Substitutions in a minibinder against S-(hydroxymethyl)glutathione synthase

The target was S-(hydroxymethyl)glutathione synthase from Gammaproteobacteria.

Target sequence: MTEIANGSCNCGSVNFRISVIPEDVYICHCSICRKATGGGGIAVTVIANESFEWGSGQDHIKIWRKPNHDWQTSFCSECGSSLPGKNDDKAMYVPVSLLDTGFERLKVKQHLFLDSKAVWEEVDENSSA

Starting binder sequence: GSSEDVEEIIRRVEEMQRRLRRIRELLRRAEEGDEEAAREAEREIELLTAYLKQNKGRFAGHAEEELDKLRRRLQ

A model of the two together, with the target as the first chain:
Amino acid sequence: MTEIANGSCNCGSVNFRISVIPEDVYICHCSICRKATGGGGIAVTVIANESFEWGSGQDHIKIWRKPNHDWQTSFCSECGSSLPGKNDDKAMYVPVSLLDTGFERLKVKQHLFLDSKAVWEEVDENSSA
Amino acid sequence: GSSEDVEEIIRRVEEMQRRLRRIRELLRRAEEGDEEAAREAEREIELLTAYLKQNKGRFAGHAEEELDKLRRRLQ
């Protein structure tokens, strides 16, 4: 059984499943991601839409769309956790720290937009999966 | 398949990053007085803008924000 990864927000209200075990982590350092998290960025995996399925709690999903950008934040209305969201018509981005199971193979594959990293952060640019 | 779709998304993000890096270097040269670099930066900004409209998605949104910051350096 079960090569399914499961994830949830901090309060548990929103949960989801991924029907493949994710491996590749992309860490985005752009200013939008830093503002969305209050940290150095966000670590996500990219999952084909057909492998992603919401479980319960979808009525707690809030979305803010940045004006004039192809960017949106999905977050839990109860606890504020950043949630998975649609990248495009083919794939979802999934914050990897939401995974409760199926995270053991995750490795950083690439840092994205590293030229925009926070000035206070030190990043090992040679980290790889 | 789905694996190939994900790889294509990442390849497009790598291209966005290469173009942003190019624009950033041109702007550095323009700020040192290289007027041809300033004109080339304007052209590259327009090209990346069009590329992002053709390759929509969340990662394009990140690139759009970075590009907006670079546009402000020309002003």

All structures and binding outcomes here were predicted by computation, and none was measured.

1. The Lys56→Arg mutant was classed as neutral for predicted affinity. In this binder loop, lysine had rested against target Asp70 and formed a salt bridge with it. Arginine kept the bridge without the packing, so either cation apparently served. The starting design remained the parent.

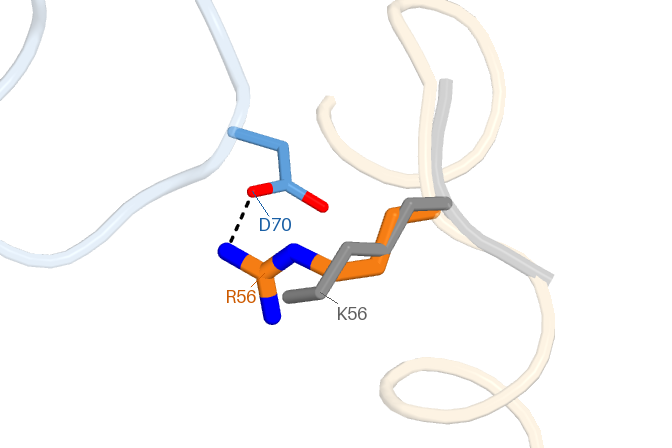
Lys56→Arg beside target Asp70, with the old side chain gray, the new one orange and the target blue. The close-ups each come from a single predicted structure, whose polar contacts are dashed; only those that persist from model to model count as bonds in the text.

2. In predicted binding, the Arg58→Trp mutant was greatly improved. Arginine, in binder helix 3, had lain against target Trp71, Asn87 and Tyr93. Tryptophan kept those contacts and the backbone hydrogen bonds to Asn87, reached target Val44 and Gln72, and traded a hydrogen bond to Tyr93 for one to the Gln72 backbone. The broad indole probably filled this partly aromatic site better than a flexible, charged chain. This mutant became the parent.

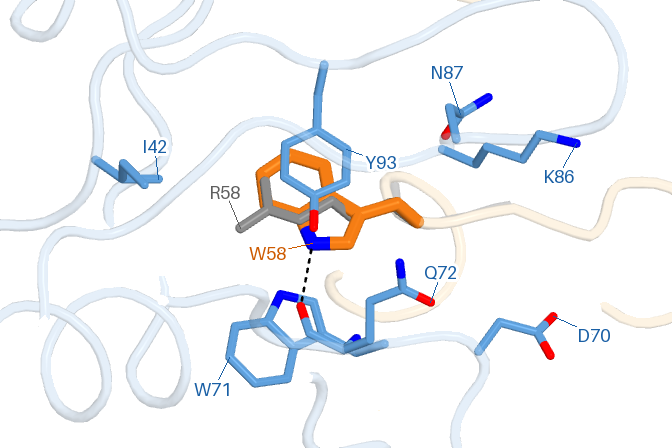
Arg58→Trp among target Trp71, Gln72, Asn87 and Tyr93.

3. Gln17→Phe in helix 1 likely made a far poorer binder than the parent. Both side chains lay against target Leu112 and Phe113, but only glutamine could hydrogen-bond to the Phe113 backbone. Nearby, binder Val13 lost touch with Phe113, and binder Glu14 with target Gln110. The ring seemed to cost a polar anchor and unsettle its neighbours.

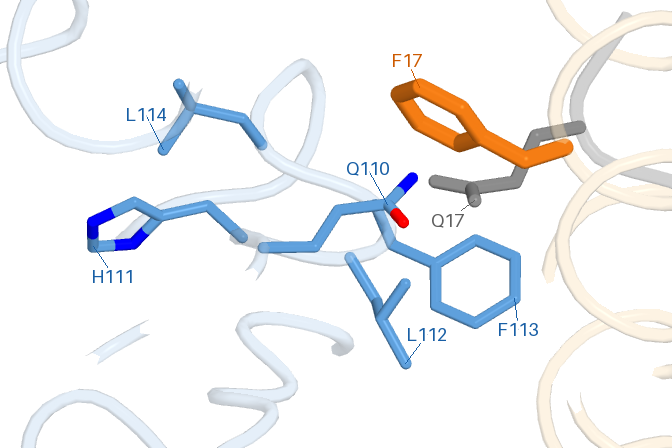
Gln17→Phe with target Gln110, Leu112 and Phe113.

4. For the Glu64→Gln mutant, predicted binding persisted essentially unchanged, and the parent was kept. The amide removed a negative charge on helix 3 close to target Asp70 and still touched target His69. However, it gave up the packing against Asp70 and the hydrogen bond to that residue's backbone, so the relief and the losses may have cancelled.

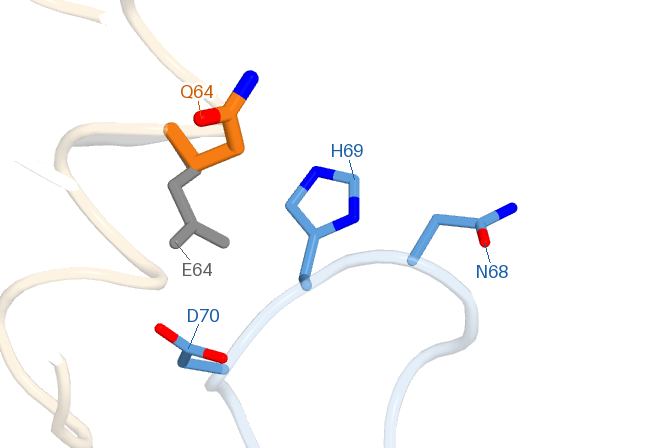
Glu64→Gln near target Asn68, His69 and Asp70.

5. The Val13→Lys mutant's modelled grip on the target was far looser than before. Valine, on helix 1, had sat against target Leu112 and Phe113. Lysine left Phe113, reached target Tyr26 and hydrogen-bonded to target Gln110, which lost its bond to binder Glu14. Placing a charge on this hydrophobic patch probably cost much more than the new bond returned.

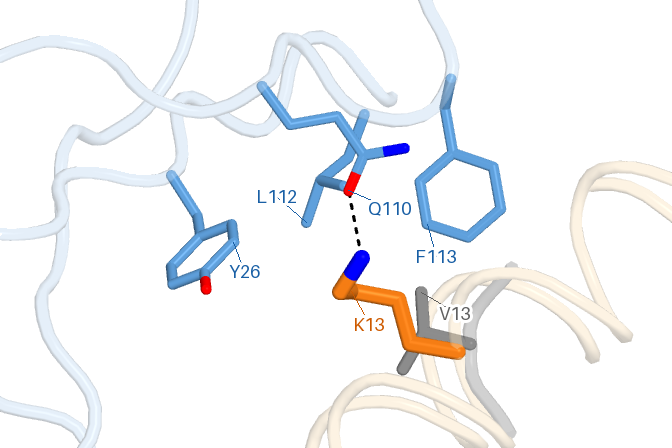
Val13→Lys with target Tyr26, Gln110, Leu112 and Phe113.

6. The mutant combining Val13→Ala, Gln17→Met and Arg24→Met was expected to bind less avidly than the parent. Along helix 1, Ala13 no longer held target Leu112 and Phe113, while Met17 touched both but lacked the bond to the Phe113 backbone. Met24 lost the salt bridge to target Asp115, although binder Arg21 took it up. Any of the three could have contributed.

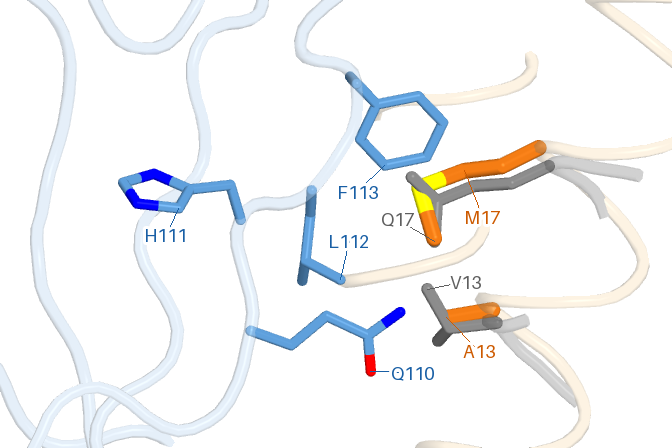
Gln17→Met and Val13→Ala beside target Gln110, Leu112 and Phe113.

7. The Trp58→Val mutant was computed to be affinity-reducing. Valine preserved the backbone hydrogen bonds to target Asn87 and the contact with Tyr93, but fell short of target Val44, Trp71 and Gln72. This suggested that a small hydrophobe on a well-placed backbone left too much of the site empty.

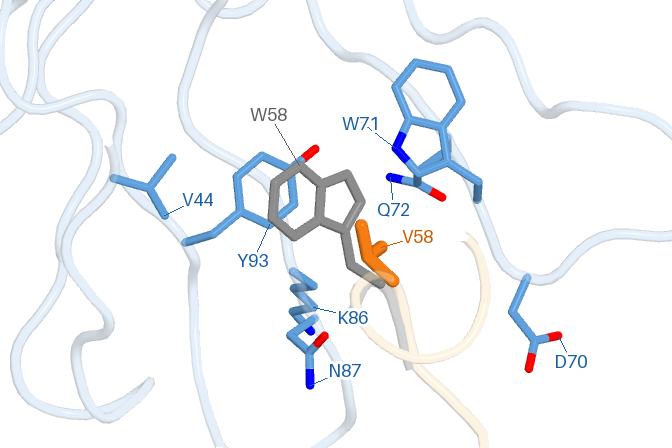
Trp58→Val among target Val44, Trp71, Gln72, Asn87 and Tyr93.

8. As for binding, the Ile10→Tyr mutant was predicted to be impaired. Either residue met target Tyr26 from helix 1. With tyrosine, binder Ser2 and Val6 gained contacts with target Glu50 and Ala48, whereas binder Val13 and Glu14 lost their packing against target Phe113 and Gln110. The larger ring may have nudged the helix into a less favourable position.

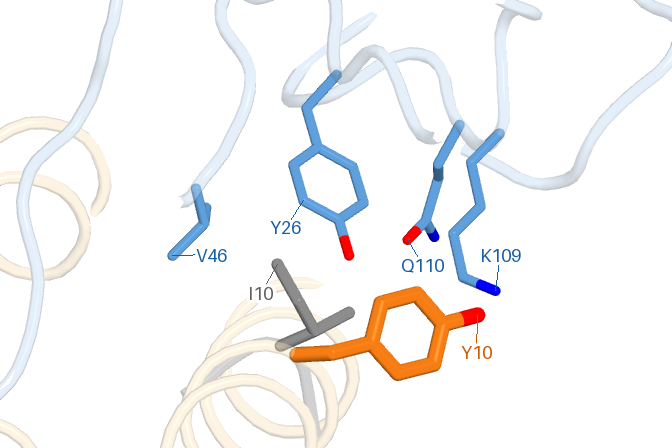
Ile10→Tyr near target Tyr26, Val46 and Gln110.

9. Val6→Leu, His62→Trp and Glu64→Tyr together gave a poorer predicted binder than the parent. Leu6 on helix 1 still touched target Val46. On helix 3, Trp62 gained target Ile32, Cys33 and Leu112 but lost Trp71, and Tyr64 stayed against target His69 and Asp70 without the bond to the Asp70 backbone. Broader contact brought no net benefit, and the responsible substitution could not be singled out.

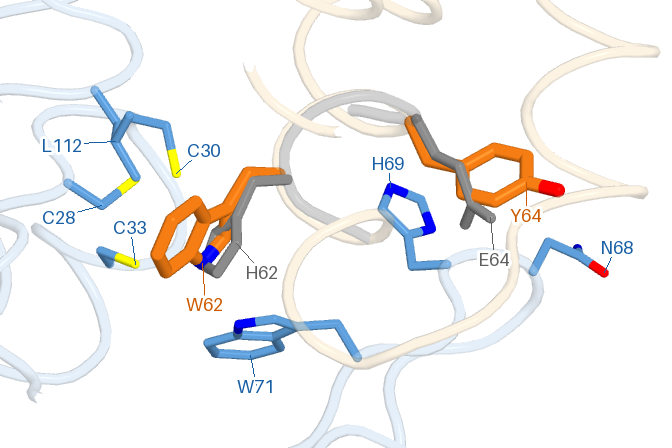
His62→Trp and Glu64→Tyr with target Cys28, Cys30, Cys33, His69 and Trp71.

10. For the Gln17→Leu mutant, modelled binding deteriorated. Like phenylalanine, leucine covered target Leu112 and Phe113 but forfeited the backbone hydrogen bond, and binder Glu14 again let go of target Gln110. The penalty was milder than with the ring, consistent with a cost for losing the amide and a further cost for bulk.

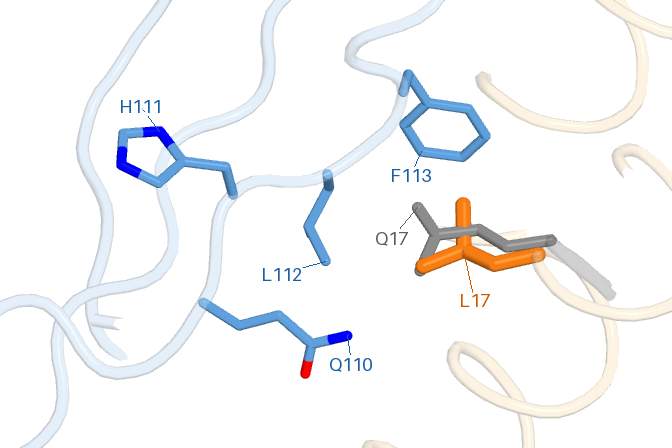
Gln17→Leu beside target Gln110, Leu112 and Phe113.

11. The Glu66→Pro mutant's hold on the target was predicted to be looser. Glutamate had hydrogen-bonded to target Ser116, whereas proline made no lasting contact. Binder Glu65 and Asp68 also lost their bonds to target His69. Proline lacks a backbone amide hydrogen and may have distorted this stretch of helix 3.

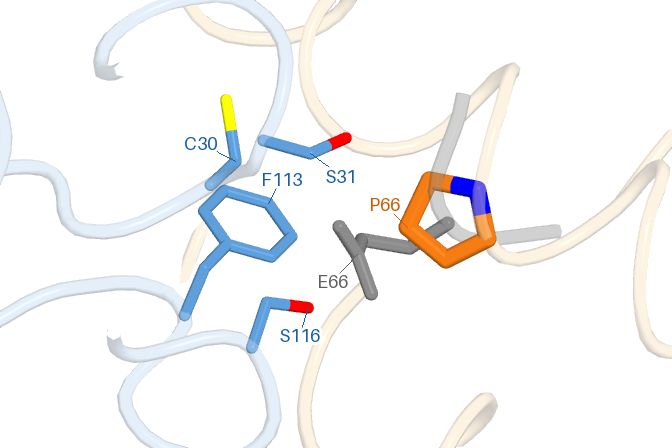
Glu66→Pro near target Cys30, Ser31, Phe113 and Ser116.

12. The Trp58→Met mutant was expected to bind less avidly than the parent. Methionine reached further than valine had, retaining target Trp71 and Gln72 alongside Asn87 and Tyr93, but it missed target Val44 and the bond to the Gln72 backbone. Reach alone apparently could not replace the indole's flat face and hydrogen-bond donor.

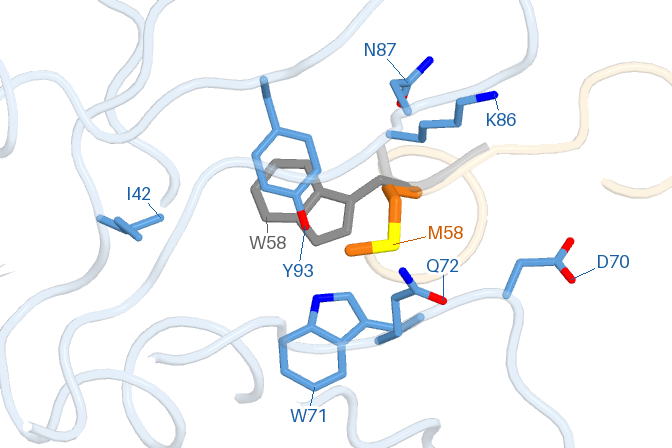
Trp58→Met among target Trp71, Gln72, Asn87 and Tyr93.

13. The mutant carrying Glu14→Lys, Ala63→Glu and Glu66→Gln was classed as sharply reducing predicted affinity. Lys14 on helix 1 lost the hydrogen bond to target Gln110. On helix 3, Gln66 kept the bond to target Ser116, while Glu63 put a carboxylate where a methyl group had met target Phe113. That charge against an aromatic ring was a plausible cause, but it was never tested alone.

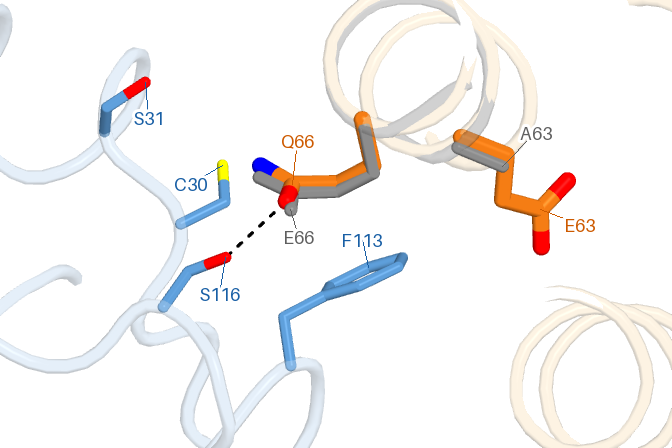
Glu66→Gln and Ala63→Glu with target Cys30, Phe113 and Ser116.

14. With Lys56→Arg, His62→Ala and Glu65→Asn, predicted binding was improved. Arg56 formed a salt bridge with target Asp70, which this parent's lysine had only touched. Ala62 kept target Cys30 and Phe113 while releasing Cys28 and Trp71. Asn65 stayed on target Ile32 and switched its hydrogen bond from target His69 to Ser31. Smaller residues may have seated helix 3 more comfortably, but no substitution could take sole credit, as Lys56→Arg had been tested alone only in the starting design. This mutant became the parent.

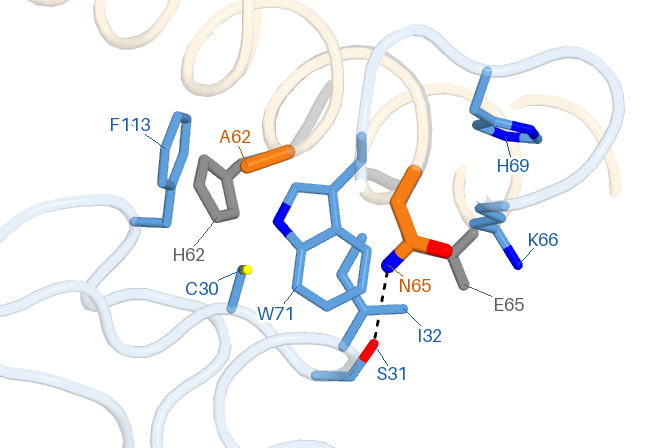
His62→Ala and Glu65→Asn near target Cys30, Ser31, Ile32, His69 and Phe113.

15. Ser2→Arg left the binder likely on par with the parent, and was not carried forward. At the start of helix 1, serine had hydrogen-bonded to target Glu50. Arginine lay against target Ala48 and Glu50 without forming a salt bridge, apparently an even exchange of a bond for some packing.

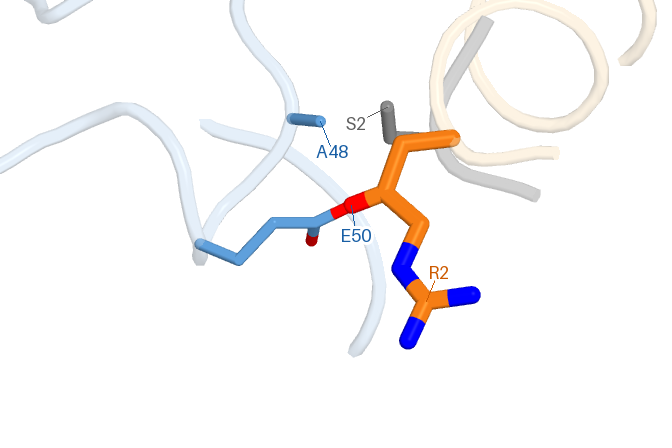
Ser2→Arg beside target Ala48 and Glu50.

16. For the mutant with Ile10→Phe, Asp68→His and Lys69→Ser, computed binding deteriorated. Phe10 kept target Tyr26 and added Val46, while binder Val6 left target Ala48. On helix 3, His68 and Ser69 made no stable contacts, giving up hydrogen bonds to target His69 and Ser116. Those losses, or another ring at position 10, may have outweighed any benefit of removing a positive charge near target Arg34.

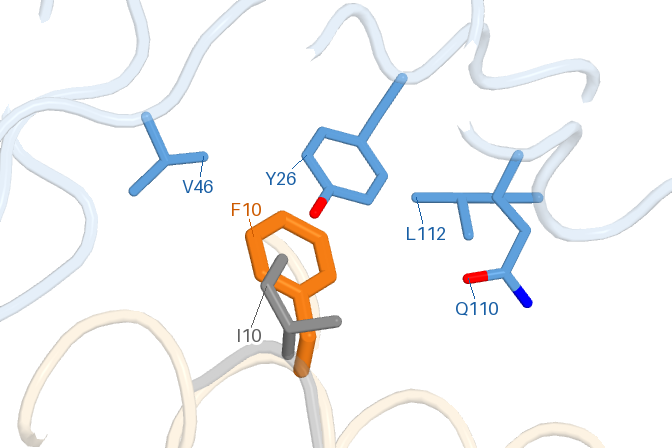
Ile10→Phe with target Tyr26, Val46, Gln110 and Leu112.

The best design overall was mutant 14, which differed from the start by Lys56→Arg, Arg58→Trp, His62→Ala and Glu65→Asn. Its interface was modelled with confidence, and it was predicted to bind far better than the starting design.

Final binder sequence: GSSEDVEEIIRRVEEMQRRLRRIRELLRRAEEGDEEAAREAEREIELLTAYLKQNRGWFAGAAENELDKLRRRLQ

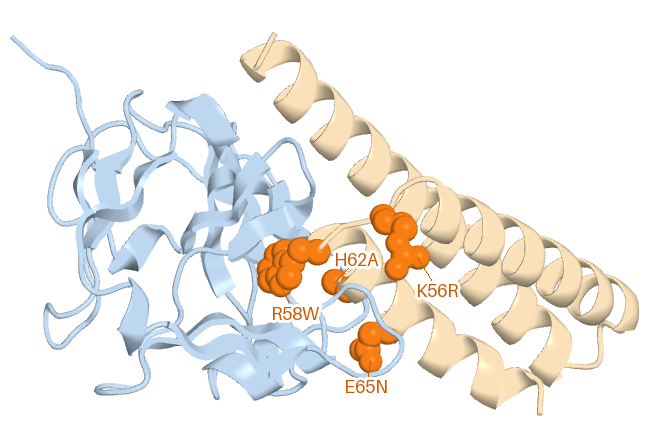
The whole final complex, with the target pale blue, the binder pale orange and the side chains that differ from the start as orange spheres.

The predictions most clearly favored tryptophan at binder position 58, set against target Trp71, Gln72 and Tyr93, with its backbone and that of binder Phe59 bonded to target Asn87. Arginine, valine and methionine all did less well there. The other main support appeared to be the target's Leu112 and Phe113 patch. It suited compact nonpolar binder residues such as Val13 and Ala63, together with a glutamine at 17 that could both pack and bond to the target backbone.

Around these anchors, the favored binder had isoleucine at 10, a cation at 56 facing target Asp70, and alanine at 62 paired with asparagine at 65. It also kept hydrogen-bonding side chains at 14, 66, 68 and 69, although their separate worth was not established. Positions 2 and 64 each tolerated a polar replacement. The predictions argued against lysine at 13, hydrophobic replacements at 17 and proline at 66 within helix 3. Aromatic rings at 10 also looked unfavourable, as did tryptophan at 62 and an acid at 63, though those last two were seen only in combined mutants.